The target was a thioredoxin from Bacillales, a small protein that reduces disulfide bonds in other proteins. The site lay mostly on loops, taking in the tryptophan, cysteine and proline of the active-site motif and nearby stretches of exposed backbone, with helices at its edges.

Target sequence: MTIYHATDATFHKELQGEGLTVVNFWAPWCGPCRMFAPILEAYDATGSHDVKLIKVNVDENADTASQFGIMGIPATILFKNGEAVDKKVGVMSLEGLKQFVSQHQ

The binder was a nanobody with this starting sequence: QLQLVESGGGLVQPGGSLRLSCEASGFTSSNGRDVWYRQAPGKQRELVAFITKGGSTNYADSVKGRFTISRDNAKNTVYLQMNSLRPEDTAIYYCAKWVDGSNRIWRYWGKGTPVTVSS

The two are predicted to dock like this:
């Protein structure tokens, strides 16, 4: 599993395809985002999920953040077959993240 | 209660200068960073400059050497000094401020101040 880092230029391309994609909006200086990063890594490390993980730095990619109305970070949007189906703002526990994704599998 | 109000925009000739101000009210402390964005007609909003809590600055390549961001913490105000203005600098300029919370942080936007650089 690989966590992809998308930009305003690559986001649409990275989101293409069938299946589930978790998109995390973050910034490197954001304290709560630093708390969430290892949880996202732990989720990726479980390995058995057919779920693509993308991170978007909102300082550097304001267009993408604005497109999805991101006002608070960390923000997590779940996409199914390229379409947004759910969103949560704030840190989630690993179990919370698993439930967030599994609701749409 | 939380407000960011931009001022200082207007009409200016190419080569001219403007100083934008962004006054913050209702905020109890400065957290994170202060940012200037702009949005030209028919285009997406783009980053112009930011200043960190520690005072470090960063600029978009298109404005580097011409624009200067600064902050007066006593007045809760952030400035954007814009020199050597060009027609392509025409846009609505927005300030933004990040505010820390325990589980998340939030970005607040000002209303925008228009800048027109006409030949």
């Amino acid at each position: 599993m690989t966590i992809y880092h998308a930009t305003d230029a690559t986001f649409h391309k990275e989101l293409q395809g069938e299946g589930l994609t978790v998109v995390n909006f973050w910034a490197p200086w954001c304290g709560p985002c630093r708390m969430f990063a290892p949880i996202l890594e732990a989720y990726d490390a479980t390995g058995s999920h057919d779920v693509k993980l993308i991170k978007v730095n909102v300082d550097e990619n304001a267009d993408t953040a604005s497109q999805f109305g991101i006002m608070g970070i960390p923000a997590t949007i779940l996409f199914k077959n390229g379409e947004a189906v759910d969103k949560k703002v704030g840190v989630m526990s690993l179990e919370g993240l698993k439930q967030f994704v599994s609701q749409h599998q | 209660q939380l407000q960011l109000v931009e001022s200082g925009g207007g009409l200016v000739q190419p080569g001219g200068s403007l100083r934008l101000s962004c006054e913050a009210s209702g905020f109890t402390s400065s957290n994170g960073r202060d940012v200037w964005y702009r949005q030209a007609p028919g285009k997406q909003r783009e980053l112009v400059a930011f200043i960190t809590k520690g005072g470090s600055t960063n600029y978009a390549d298109s404005v580097k050497g011409r624009f200067t961001i600064s902050r007066d913490n006593a007045k809760n105000t952030v400035y954007l000094q814009m020199n050597s203005l060009r027609p392509e600098d025409t846009a609505i300029y927005y300030c933004a401020k990040w505010v820390d919370g325990s589980n998340r942080i939030w970005r607040y936007w000002g209303k925008g101040t228009p800048v027109t650089v006409s030949s």

Numbering runs sequentially along each chain and follows no antibody scheme. Every structure and effect on binding here was computed, so each is a plausible estimate rather than a measurement.

At the start, the nanobody's CDR3 loop supplied most of the contacts, including backbone hydrogen bonds with target M71, I73 and V91. R33 in CDR1 met target W29 and D59, while the framework rested against target A62 and D63. Each design was made from, and compared with, the best one so far, called the working design.

The first mutation, G101T, replaced a CDR3 glycine that only grazed target P32. It was predicted to be harmful, and the starting sequence stayed in place. No reliable pose emerged, so contacts cannot explain the result, though the loop may need a backbone shape that comes more easily to glycine.

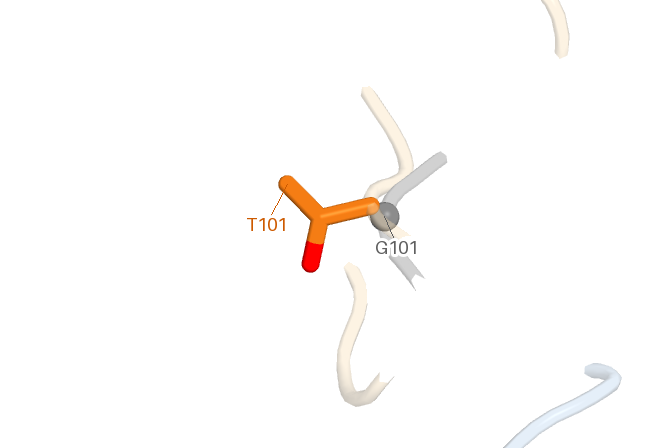
G101T has no target residue near enough to draw; close-ups show the old side chain in gray, the new one in orange and target residues in blue. These views use one predicted model apiece and draw its polar contacts as dashes; only those that persist from model to model count as bonds in the text.

R104V changed a CDR3 arginine that lay against target V89. This design was far superior by the score and became the working design. The valine kept that contact and also reached target G72 and I73, suggesting that a short, branched, nonpolar side chain fitted between these loops better than a long, charged one. Elsewhere, framework R45 gained a backbone hydrogen bond to target D63, and binder R33 lost its salt bridge with target D59.

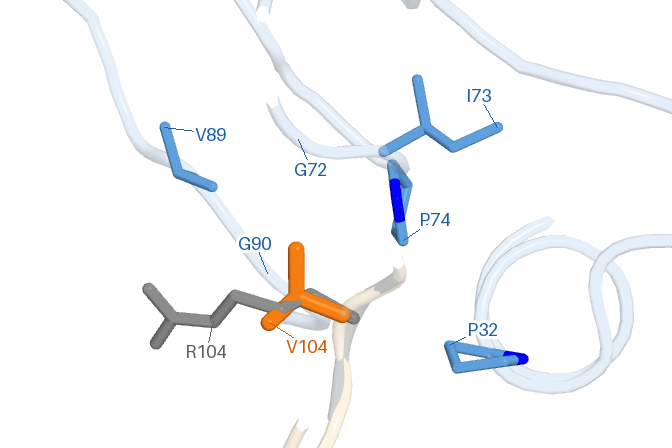
R104V is shown with target P32, G72, I73, P74, V89 and G90.

R33Y+I105R altered two binder residues that touched target W29. I105, in CDR3, also contacted target C30 and P32 and paired its backbone with that of I73. The combination was expected to hurt badly and was dropped. The tyrosine still met W29, while the arginine kept the backbone pairing but traded packing against W29 and P32 for a hydrogen bond to the W29 backbone. Binder W98 also lost touch with W29. A charge may be unwelcome on this nonpolar patch, but either mutation could have been responsible.

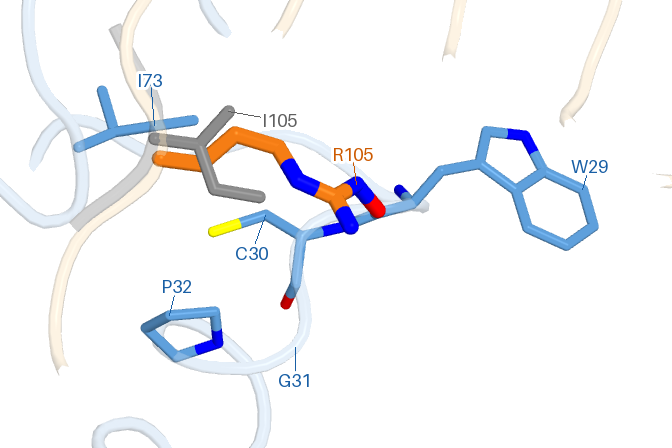
I105R appears beside target W29, C30, G31, P32 and I73.

W98F swapped the aromatic ring of a CDR3 residue that spanned target W29, V58 and I73. By the score, the result was far inferior. Of those three partners, phenylalanine reached only W29, so tryptophan's larger double ring was probably needed to bridge the patch.

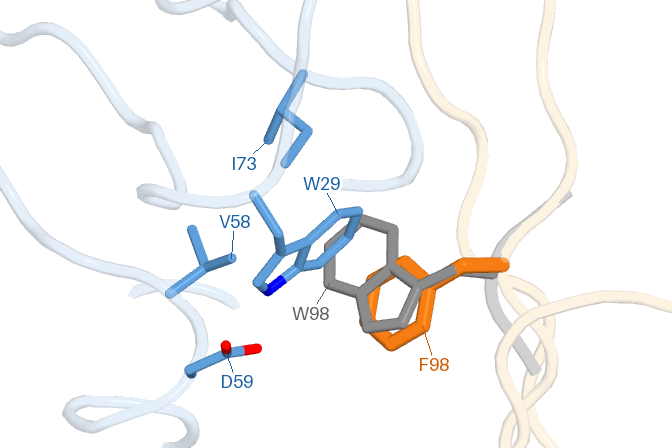
Target W29, V58, D59 and I73 are drawn around W98F.

S102I+R107S made two changes in CDR3. S102 had no consistent partner, whereas R107 lay against target V58, hydrogen-bonded to its backbone, and paired backbone to backbone with target M71. Together the mutations were predicted to be helpful, and both entered the working design. I102 likewise found no lasting contact. S107 kept the pairing and added another hydrogen bond to the M71 backbone, while binder R45, V104 and W109 picked up target S66, G90 and M71, respectively. Serine may have let the nanobody settle closer, although neither mutation was tested alone.

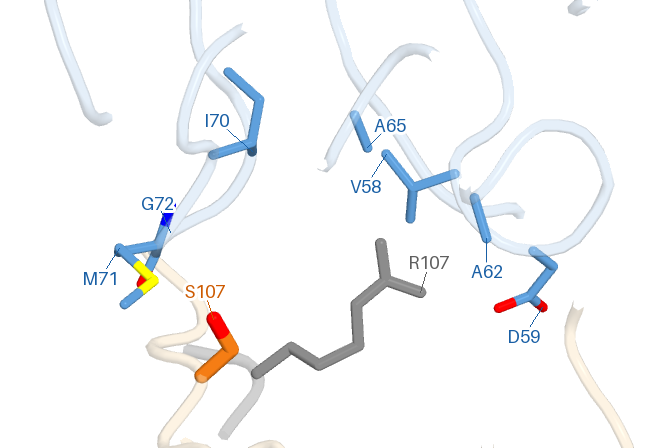
R107S is shown with nearby target residues, including V58, I70, M71 and G72.

In R33S+N103T, the binder's R33 had been resting on target W29, and N103 in CDR3 had been touching target V91 and sharing a backbone hydrogen bond with it. The prediction was that this pair would be very harmful. The complex could not be modelled with confidence, leaving the cause, and each mutation's share in it, unclear.

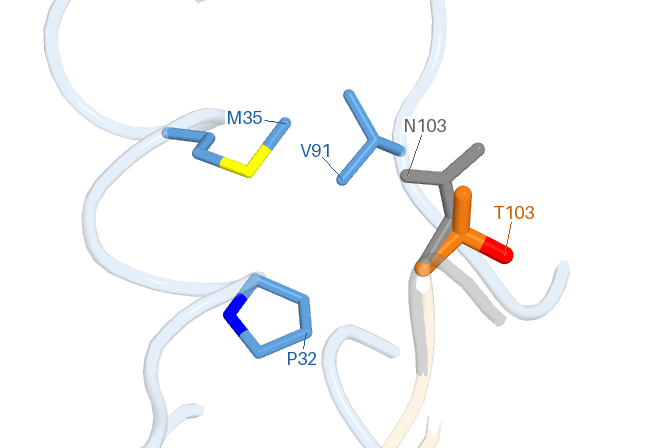
N103T is drawn with target P32, M35 and V91.

I105L moved a branch in the binder side chain that covered target W29, C30 and P32. It was expected to hurt, and isoleucine stayed. Leucine preserved the backbone bond with target I73 and still touched W29 and C30, but missed P32. Since the two side chains are similar in size and oiliness, shape seems to have mattered here.

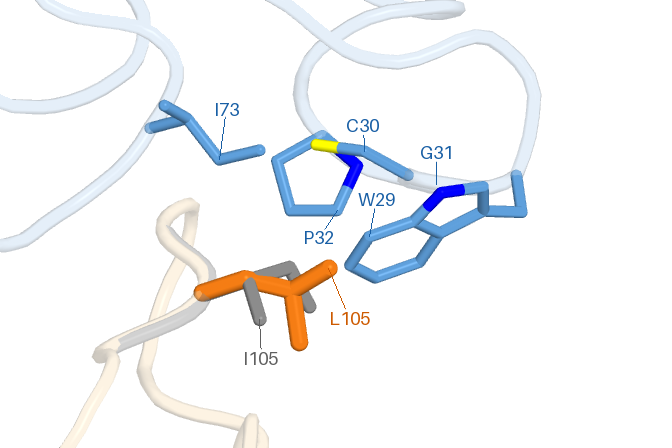
I105L is shown next to target W29, C30, G31, P32 and I73.

N103Y put an aromatic ring at the binder position that held target V91 through packing and a backbone hydrogen bond. The design was far inferior by the score. Tyrosine lost both links and lay against target V89 instead, and binder V104 and W109 came away from target G90 and M71. The bulky ring may have pulled this end of the loop out of alignment.

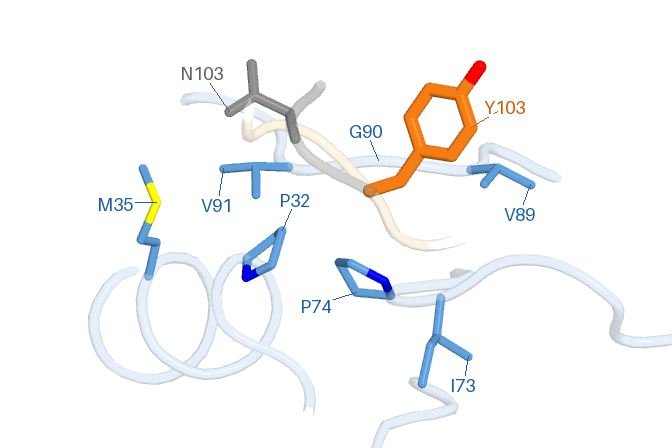
N103Y appears among target residues including P32, M35, V89, G90 and V91.

I105V+S107F shortened the binder side chain over target W29, C30 and P32 and replaced the serine bonded to the backbone of target M71. This pairing was predicted to be harmful and was set aside. Valine retained all of isoleucine's partners. Phenylalanine kept the backbone pairing and leaned on M71, but lacked serine's extra hydrogen bond. That missing bond or a looser fit by valine could account for the decline.

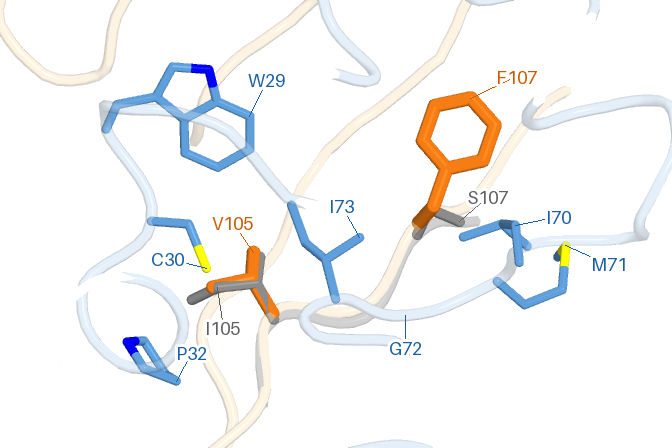
I105V+S107F is shown with target W29, C30, P32 and I70 through I73.

R33E reversed the charge of the CDR1 residue lying on target W29. It was expected to hurt a great deal, and it yielded no trustworthy pose. Glutamate might have covered the ring poorly or been repelled by nearby target D59, but there were no contacts to support either idea.

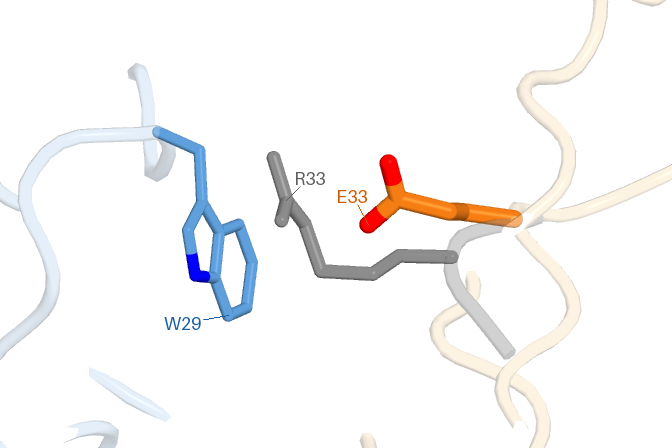
R33E is drawn beside target W29.

S107N exchanged one polar side chain for another where the binder hydrogen-bonded to the backbone of target M71. The score placed it as far inferior to the working design. Asparagine touched M71 and kept the backbone pairing, but the extra bond disappeared, as did some framework contacts with target A62, D63 and S66. Serine's hydroxyl may have helped seat the wider interface. Bulk alone is an unlikely explanation, since the design carrying phenylalanine here suffered less.

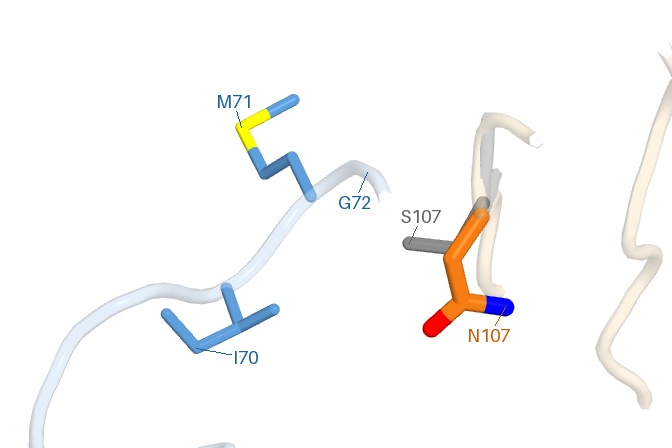
Target I70, M71 and G72 are shown alongside S107N.

R33M placed a long, uncharged side chain where the binder's arginine met target W29. The mutation was predicted to be strongly harmful. Methionine still lay on W29, and the only loss elsewhere was between binder R45 and target S66, so the contacts explain little. Arginine's positive charge may have mattered, perhaps through attraction to the tryptophan ring or to acidic neighbours.

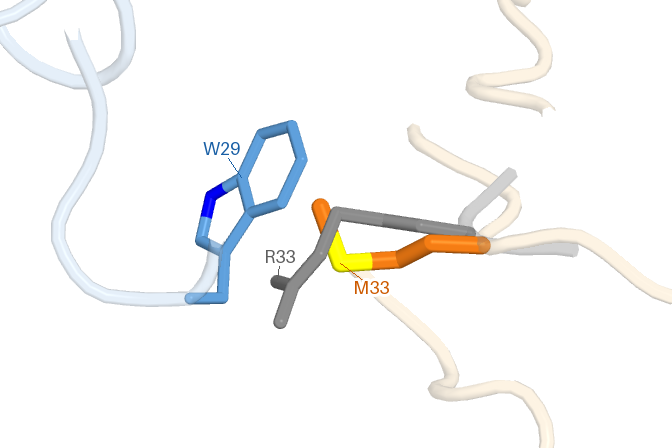
R33M is shown with target W29.

V104F enlarged the CDR3 residue that now nestled against target G72, I73 and G90. This was inferior by the score, so valine remained. Phenylalanine left those partners and touched only target V89, as the original arginine had. Both were probably too large to tuck in close to the target's glycines.

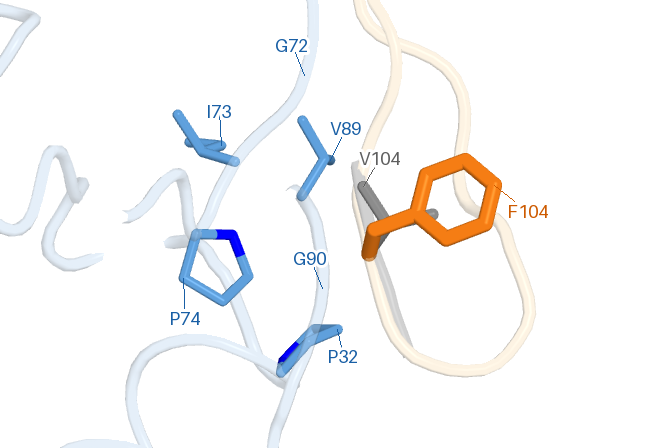
V104F appears with target P32, G72, I73, P74, V89 and G90.

R33V+N103W shrank the binder residue on target W29 and enlarged the one paired with target V91. The two together were expected to hurt severely, and the nanobody's placement became uncertain. That agreed with the earlier costs of removing R33 or putting a ring at position 103, though their effects could not be separated here.

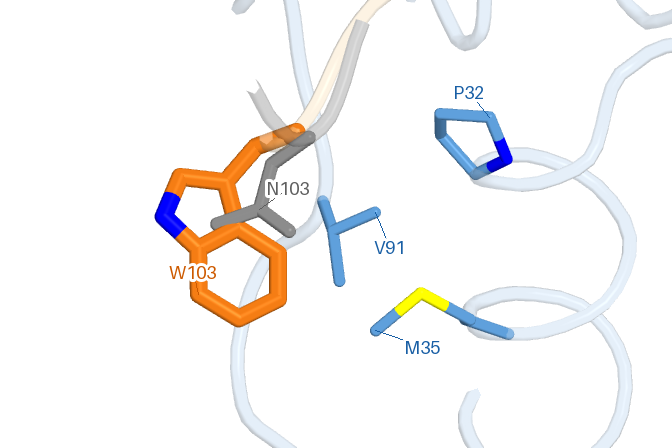
N103W is drawn near target P32, M35 and V91.

N103D turned an amide into a carboxylate on the binder residue that touched target V91 and bonded to its backbone. It was predicted to be helpful and joined the working design. Aspartate kept both interactions, probably because it is so close to asparagine in shape. The unchanged contacts do not explain the gain, which might reflect electrostatics or a better-organized loop.

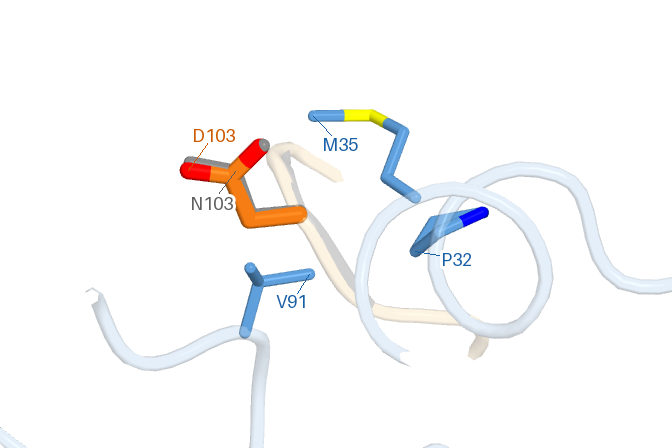
Target P32, M35 and V91 are drawn around N103D.

W98V+V104F redistributed bulk within CDR3, where W98 touched target W29 and I73 and V104 touched target G72, I73 and G90. The design came out far inferior by the score, with no dependable pose. V104F had already been unfavorable alone, as had a smaller residue at position 98, so both mutations plausibly contributed.

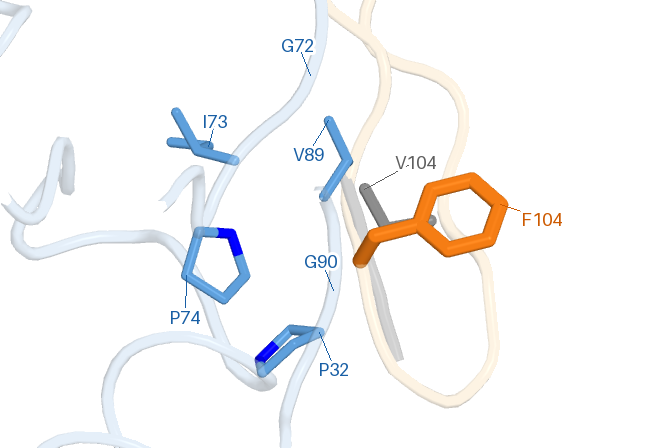
V104F is shown among target P32, G72, I73, P74, V89 and G90.

The best design overall carried S102I+N103D+R104V+R107S. It was far superior to the start by the score, and its interface was predicted with confidence.

Its sequence was: QLQLVESGGGLVQPGGSLRLSCEASGFTSSNGRDVWYRQAPGKQRELVAFITKGGSTNYADSVKGRFTISRDNAKNTVYLQMNSLRPEDTAIYYCAKWVDGIDVIWSYWGKGTPVTVSS

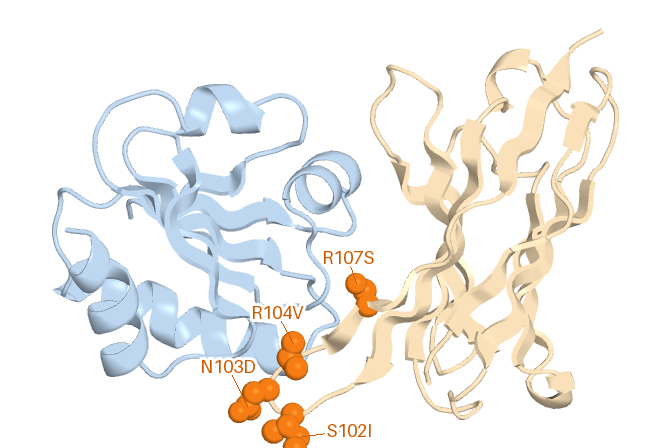
The whole final complex shows the target in pale blue and the binder in pale orange, with side chains that differ from the start as orange spheres.

Against this thioredoxin, the predictions favored a CDR3 whose backbone bonded to target V91, I73 and M71 through binder positions 103, 105 and 107. The preferred side chains were a compact aspartate at 103, isoleucine at 105 to cover target W29, C30 and P32, and serine at 107 for an extra hydrogen bond. A small nonpolar valine at 104 suited the space beside target G72 and G90, and was the single mutation with the largest predicted benefit. Around target W29, the models preferred the binder's broad W98 and positively charged R33. Binder W106 covered target G72 and V89, while framework Y37, Q44 and R45 lay along the helix bearing target A62, D63 and S66.

The predictions argued against replacing binder R33 or putting threonine in place of G101, and against shrinking W98, placing large side chains at 103 or 104, reshaping I105 or giving up the hydroxyl at 107. Even modest swaps could carry a large predicted cost, so close fit and intact backbone pairing appeared to matter more than added hydrophobic bulk.